# Nanobody design against a PemK-like toxin

The target is a PemK-like plasmid maintenance toxin from Hyphomicrobiales, possibly a single domain of the protein. The site is a largely hydrophobic patch formed by strand residues, a helix near the C-terminus and the loop that follows it.

Target sequence: MLPAEIKVGHVFRYSYLWHWQHREGREEGDKDRPCLVLALVAMQEDGSPVVRVLPITHSPPSDPDDAIEIPAAVKLRLRLDGERSWIVLTESNRFAWPGPDIRPLETESGYYGPLPPSLFAAVKRRFIAIATGQAHTSTSRTA

Starting nanobody: QVQLQESGGGLVQPGGSLRLSCAASGTSFEDSHLGWYRQAPGKERELVASISPDGSTKYAESVEGRFTISRDNVKNTLYLQMNSLKPEDTAMYYCRDILLDSWGQGTQVTVSS

The predicted pose of the binder on its target:
Amino acid sequence: MLPAEIKVGHVFRYSYLWHWQHREGREEGDKDRPCLVLALVAMQEDGSPVVRVLPITHSPPSDPDDAIEIPAAVKLRLRLDGERSWIVLTESNRFAWPGPDIRPLETESGYYGPLPPSLFAAVKRRFIAIATGQAHTSTSRTA
Amino acid sequence: QVQLQESGGGLVQPGGSLRLSCAASGTSFEDSHLGWYRQAPGKERELVASISPDGSTKYAESVEGRFTISRDNVKNTLYLQMNSLKPEDTAMYYCRDILLDSWGQGTQVTVSS
């Protein structure tokens, strides 16, 4: 299923475009990955909502402050793979929902599921700290 | 749509005071993380002060003790009270909704004798 509605704090399947790929002129990512819906950040003139999403990766951060590791128990509940994973805080994609880069899941909702509220709050707090200091890069995706 | 509009800038003598306002619309203002940033000619934009929904504040070292950030959740307005102004405070001042990365157009503050 593709997600029918925006669920902030939920993890979904998405063709994330890394900032370095965008700088190379790419318009599509190399592969699908789990991504977190961080926030609804705008509405377009036609009423389409714009969201910000954070990538989840198996690559540990060089600086531990640049990402939050997802606990193994949370990964198990979301039915993600068994490899260690981090929510990256230093970059995001933004796009008009739903856009062409969302990928279907075999779940009824089209999401893997929500992060626990305490983990999502921690992600938000640390993202705000990085964004306040202007150490975050946003990539706008074309519809 | 979030729209942010700064006002209250102007020309002031050293040691003077100004109060900047940022009117916000199209947002859940009381849940917003807000900040004032400034940019002097030829310099990078820098954080001046930020305020969280719970009222927690953060200040750049260069302005701490002289500037006060505040919010009025009834009027959906962010404020910056600037006291003991110095020539180095001369800059374009911008308000920002940090999570949304929404910026106002800016208001000029000029501190000169």

All structures and binding effects here are computed; none has been measured. Numbering runs sequentially along each chain and follows no antibody scheme.

In the starting model, the binder's CDR3 spans the site. R96 hydrogen-bonds to the backbone of target A131, I98 rests on the helix, L99 reaches both helix and strand, and L100 meets target V41. H33 in CDR1 lies against target I128, while framework residues Y37, R45 and L47 engage target T132 and Q134 between them. Each binder mutant is made from, and compared with, the best sequence so far: the working design.

1. The first mutant combines P to G at position 53 with L to F at position 100. Computationally, it binds less favorably than the working design. Position 53, in CDR2, has no lasting target contact either way. F100 keeps the contact with target V41 and adds a backbone hydrogen bond to target R94, and the backbone of binder L99 gains one to target R52. However, I98 loses target I128 and L99 loses target L38. That lost packing may outweigh the new bonds, though neither change is isolated.

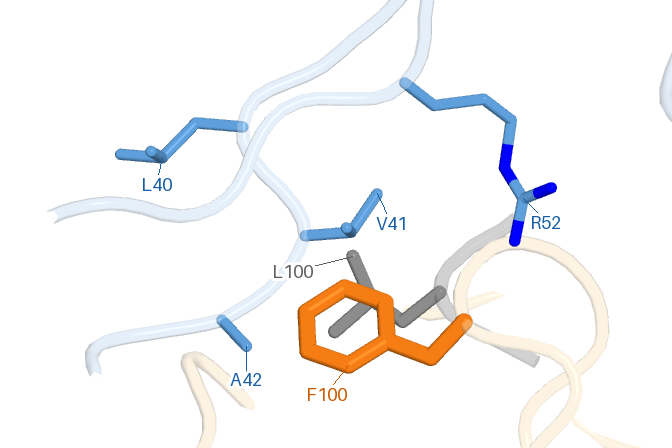
L to F at position 100, with the old side chain gray, the new one orange, and target L40, V41, A42 and R52 blue. These views use one predicted model apiece and draw its polar contacts as dashes; only those that persist from model to model count as bonds in the text.

2. Relative to the working design, R to S at position 96 is predicted to make the nanobody a far poorer binder. Arginine donates a hydrogen bond to the backbone of target A131, near the helix end, where carbonyls are often exposed. Serine is probably too short to reach, and the mutant has no reliable placement on the target.

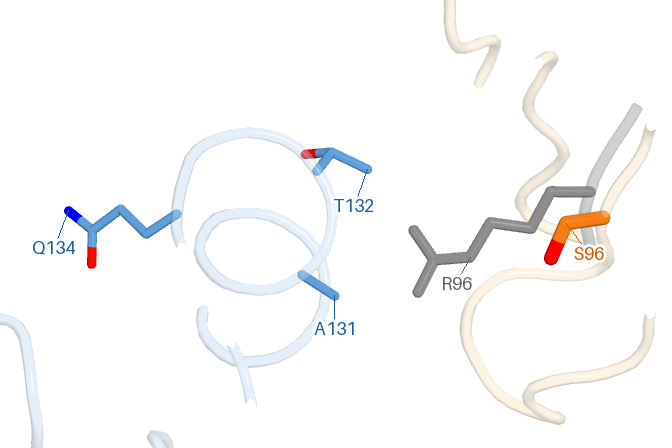
R to S at position 96, with target A131, T132 and Q134.

3. The binder with I to W at position 98 falls far below the working design in predicted binding. Isoleucine fits against target I128, A131 and T132, whereas tryptophan yields no convincing complex. Both are hydrophobic, so the likely difficulty is fitting a broad indole against this face of the helix.

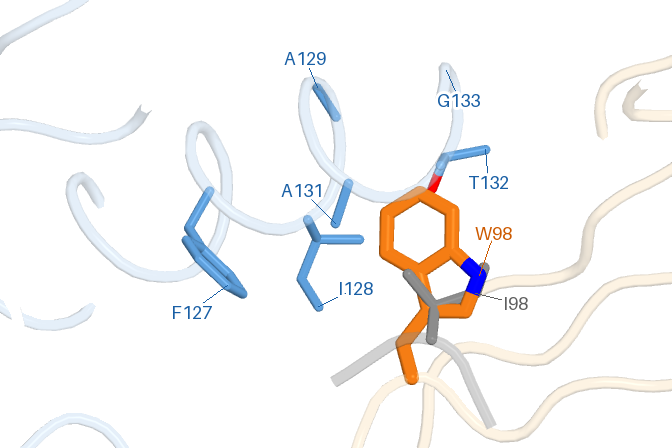
I to W at position 98, overlaid on the earlier design's pose beside target I128, A131 and T132.

4. With R to K at position 96, computed binding is much less favorable than the working design's. Lysine keeps the positive charge, yet the model cannot dock the mutant with confidence. This suggests that the bond to target A131 depends on arginine's reach or its flat array of hydrogen-bond donors.

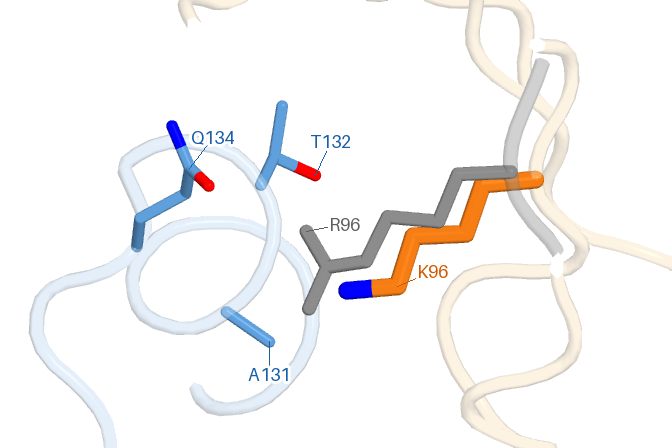
R to K at position 96, near target A131, T132 and Q134.

5. Pairing R to D at position 96 with L to F at position 100 gives a far poorer predicted binder than the working design. No dependable binding mode emerges. Aspartate cannot donate arginine's hydrogen bond to target A131, a plausible cause, although the phenylalanine replacing leucine at target V41 may also contribute.

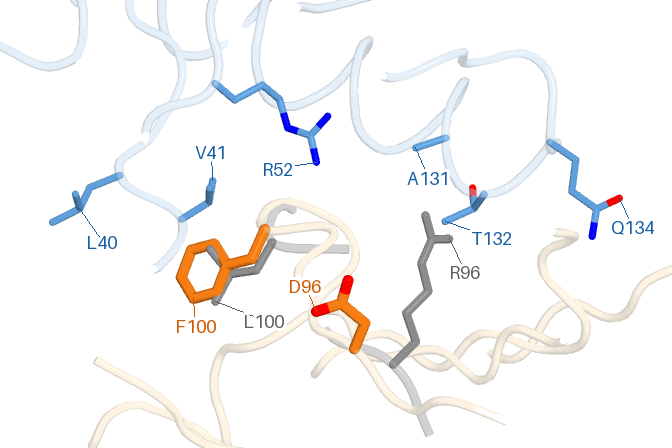
R to D at position 96 and L to F at position 100, with target V41, R52, A131 and T132.

6. The mutant with L to W at position 100 is predicted to underperform the working design. Where leucine touches only target V41, tryptophan also covers A42, V50 and R94, and its backbone hydrogen-bonds to target R52 and R94. The backbone of binder L99 bonds to R52 too. But I98 leaves target I128, and L99 leaves target L38 and A39. As in the first mutant, an aromatic ring here seems to draw its neighbors off the hydrophobic patch.

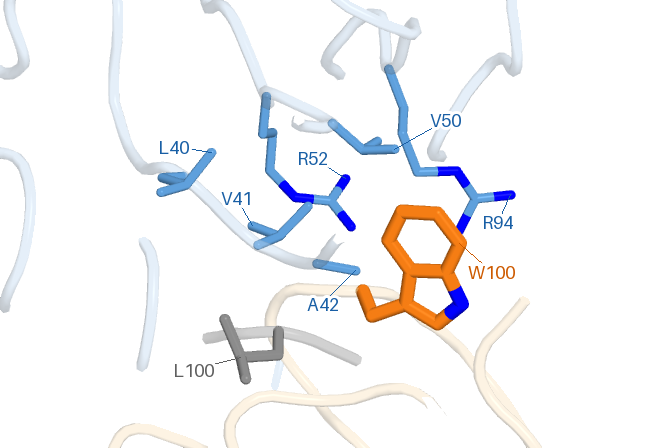
L to W at position 100, among target V41, A42, V50, R52 and R94.

7. Computationally, the binder carrying L to M at position 99 binds more favorably than the working design. Methionine touches the same target residues as leucine: L38, A39, F127 and I128. The contacts alone therefore do not explain the gain, though a flexible, unbranched chain may settle more comfortably between strand and helix. M99 is carried forward in the working design.

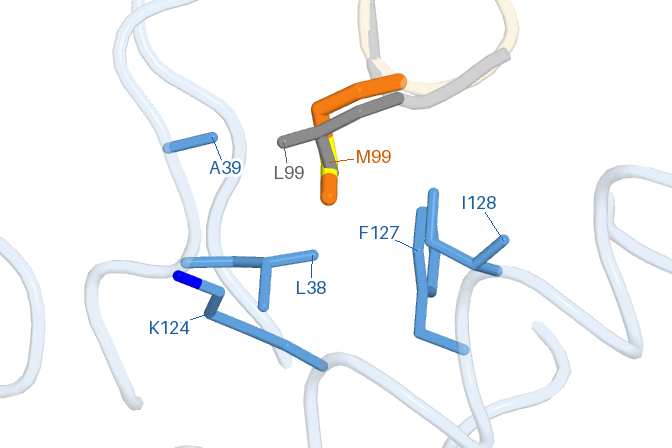
L to M at position 99, with target L38, A39, F127 and I128.

8. Changing S to N at position 50 and R to I at position 96 leaves a much poorer predicted binder than the working design. The complex becomes uncertain. S50, in CDR2, only grazes target T132, while isoleucine has no side-chain donor for the backbone of target A131. The earlier single changes suggest that losing arginine would be enough to explain this.

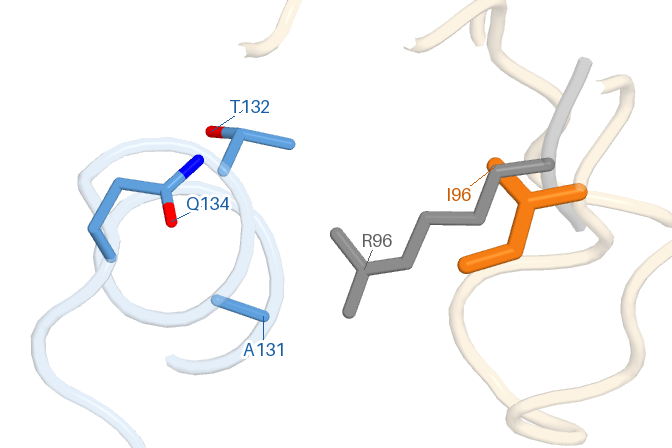
R to I at position 96, beside target A131, T132 and Q134.

9. The binder with R to T at position 96 trails the working design by a wide margin in the prediction. It has no well-defined position on the target. Like serine, threonine offers a hydroxyl on a short side chain, probably too distant to replace arginine's bond to target A131.

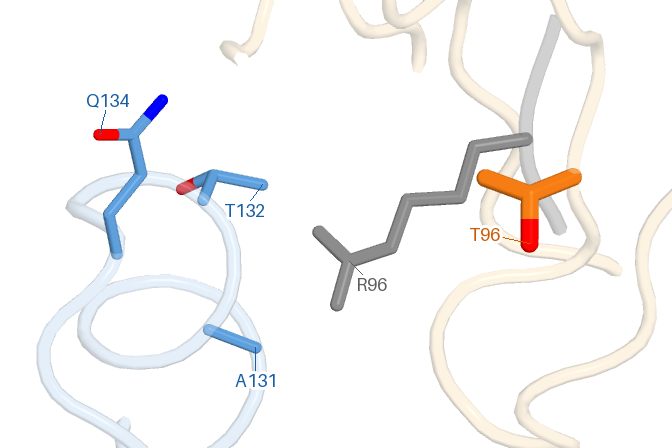
R to T at position 96, with target A131, T132 and Q134.

10. With M to F at position 99 and L to R at position 100, modelled binding is less favorable than the working design's. F99 retains methionine's partners, target L38, A39, F127 and I128. R100 still touches target V41 and adds a backbone hydrogen bond to target R94. No lost contact accounts for the decline. The rigid ring may fit less well, or the added positive charge may sit poorly near target R52 and R94.

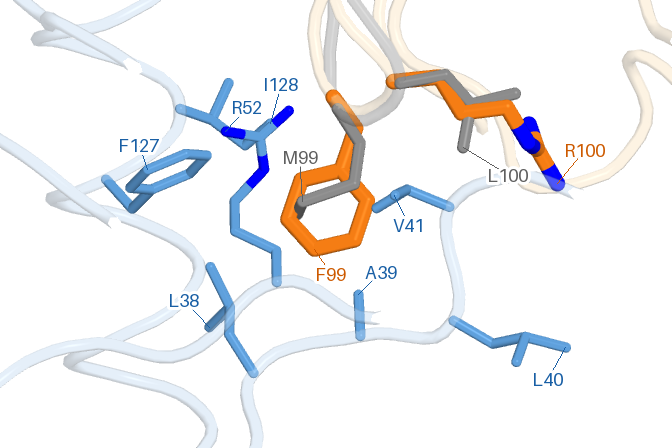
M to F at position 99 and L to R at position 100, with target L38, V41, R52 and F127.

11. Together, S to L at position 50 and D to Y at position 101 are expected to make a far poorer binder than the working design. The original residues only brush the target, S50 at T132 and D101, in CDR3, at R52, yet the mutant cannot be placed reliably. Added bulk at either position, or the loss of negative charge near R52, could be responsible.

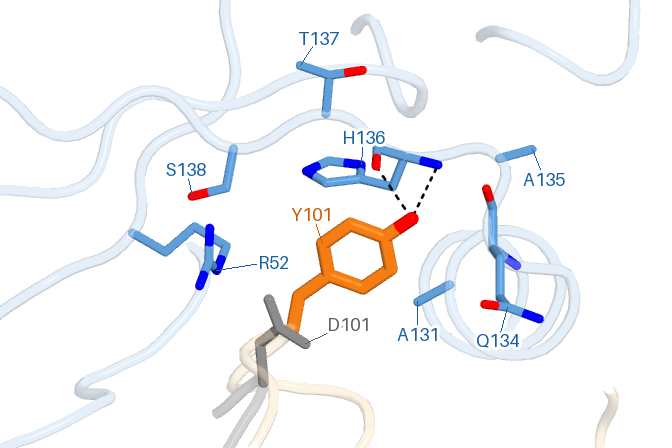
D to Y at position 101, with target R52, Q134, H136 and S138.

12. The mutant with I to R at position 98 and D to Q at position 101 is computed to underperform the working design greatly. There is no trustworthy complex to inspect. Arginine brings a long, charged chain where isoleucine meets target I128, A131 and T132, and glutamine removes the charge near target R52. Either could matter.

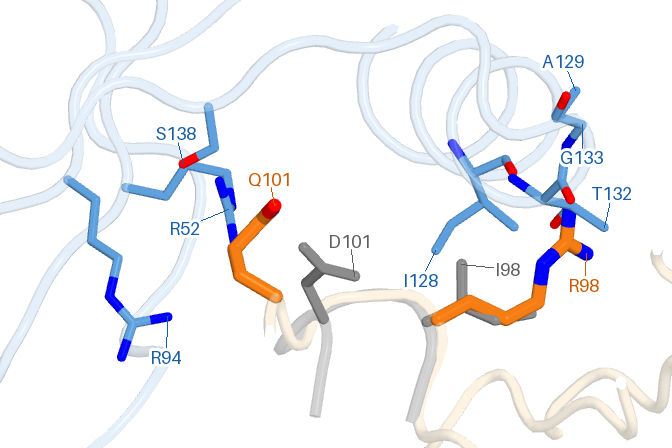
I to R at position 98 and D to Q at position 101, overlaid on the earlier design's pose with target R52, I128 and T132.

13. Carrying I to Y at position 98 and D to Y at position 101, the nanobody is predicted to bind far less favorably than the working design. Its orientation on the target is unresolved. Tyrosine at 98 may crowd the helix that isoleucine fits, as proposed for tryptophan, but that cannot be separated from the loss of binder D101.

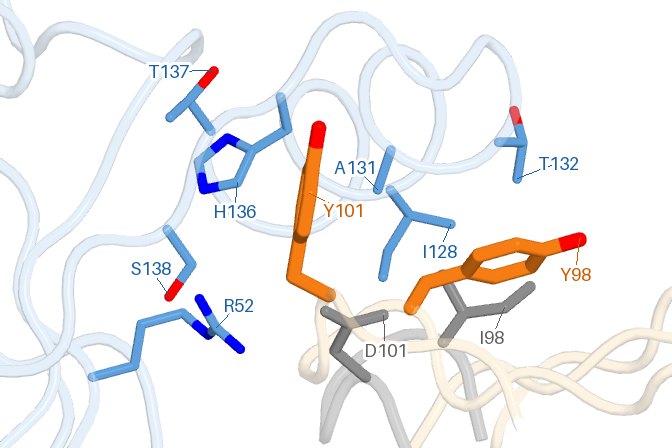
I to Y at position 98 and D to Y at position 101, near target R52, I128, A131 and T132.

14. Relative to the working design, S to R at position 50 with I to W at position 98 makes a much poorer binder in the calculation. Again no credible docking results. W98 alone produces a similar drop, so disturbed helix packing may suffice, and we learn little about arginine near target T132.

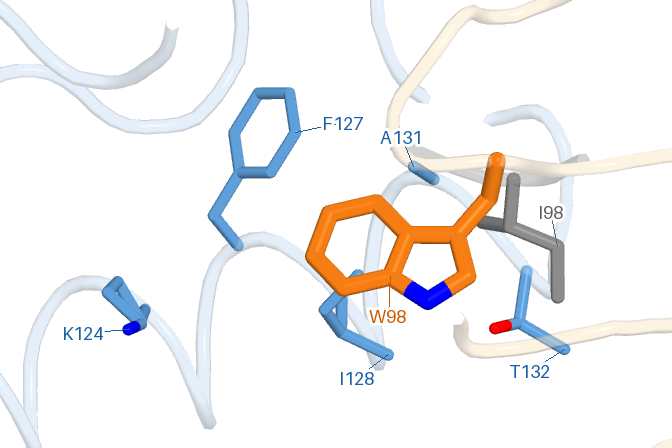
I to W at position 98, superposed on the earlier design's pose with target F127, I128, A131 and T132.

15. The binder with I to V at position 98 and L to D at position 100 roughly matches the working design in predicted binding. The shorter valine keeps target A131 and T132 but loses I128. D100 trades packing against target V41 for a salt bridge with target R94, and the backbone of binder M99 gains a hydrogen bond to target R52. Gains and losses may cancel; neither change is kept.

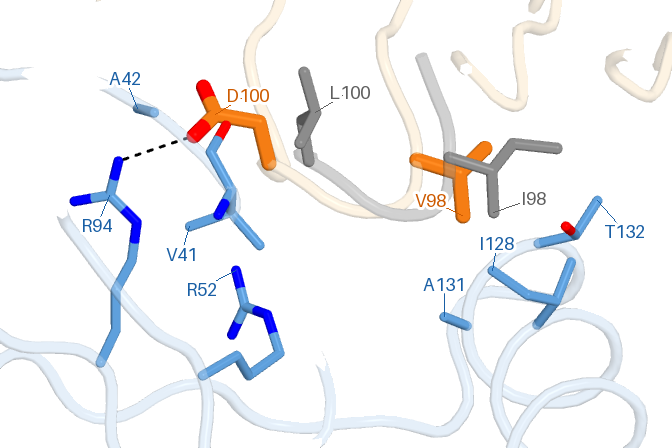
I to V at position 98 and L to D at position 100, with target V41, R94, I128 and T132.

16. Computationally, the mutant carrying H to D at position 33 and L to T at position 100 binds far more favorably than the working design. D33 still lies against target I128, and T100 against target V41. The backbone of binder M99 gains the hydrogen bond to target R52, here with no packing lost. A compact threonine may permit that arrangement, and aspartate may suit nearby basic target residues. The bond also appears in mutants that bring no gain, however, and neither change can take the credit alone. Both enter the working design.

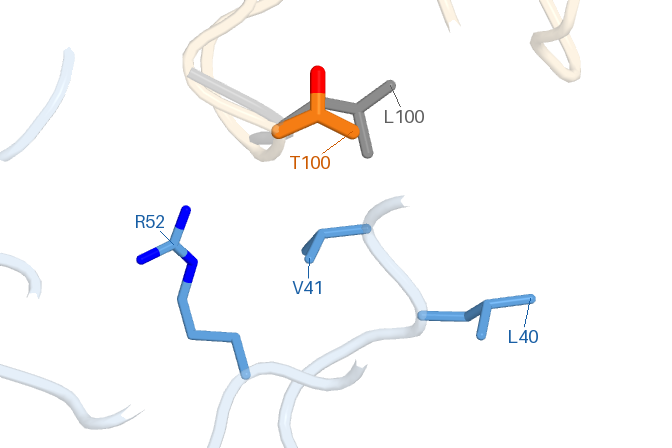
L to T at position 100, with target L40, V41 and R52.

17. Changing D to R at position 101 gives a far poorer predicted binder than the working design. Aspartate makes only glancing contact with target R52, but with arginine the model finds no convincing complex. Repulsion is a reasonable inference, and a role for the negative charge would fit the tyrosine and glutamine mutants too.

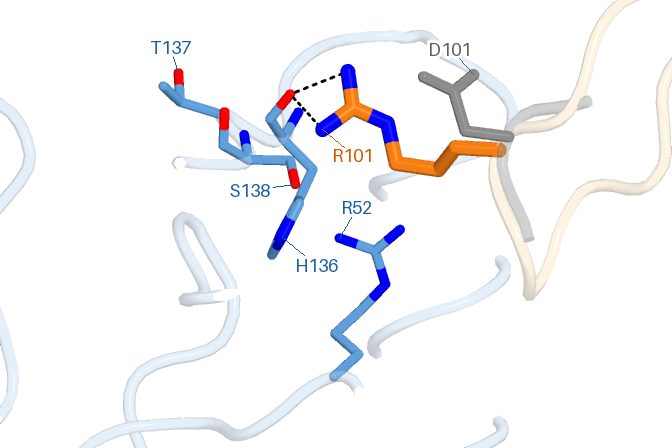
D to R at position 101, near target R52, H136, T137 and S138.

The best design overall carries H to D at position 33, L to M at position 99 and L to T at position 100. It is predicted to bind far better than the starting nanobody, with a confidently modelled interface.

Final sequence: QVQLQESGGGLVQPGGSLRLSCAASGTSFEDSDLGWYRQAPGKERELVASISPDGSTKYAESVEGRFTISRDNVKNTLYLQMNSLKPEDTAMYYCRDIMTDSWGQGTQVTVSS

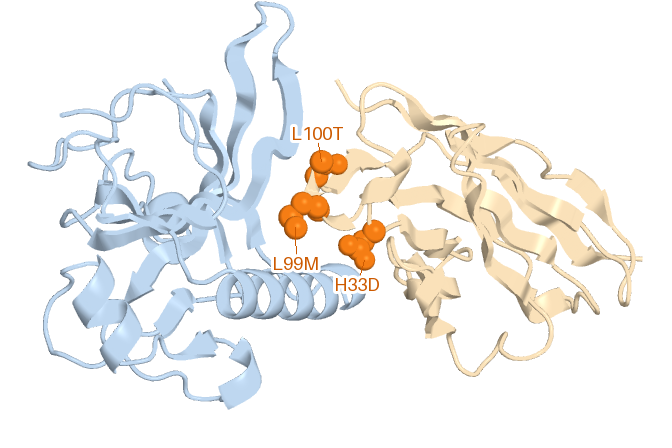
The final complex, with the target pale blue, the binder pale orange and the side chains that differ from the start as orange spheres.

Against this target, the predictions favor a CDR3 that holds the helix end while covering the hydrophobic patch. That means arginine at binder position 96 for the backbone of target A131, a compact aliphatic residue such as isoleucine at 98, and methionine at 99 against target L38, A39, F127 and I128. They favor threonine at 100 together with aspartate at 33, and keeping aspartate at 101 despite its marginal contact. Binder Y37, R45 and L47 maintain the framework contacts with target T132 and Q134, though alternatives there are untested.

The predictions argue against replacing R96, even with lysine, against aromatic or long charged residues at 98, against bulky rings at 100, and against positive charge at 101. Extra contacts appear to be worth little when they cost positions 98 and 99 their hydrophobic packing.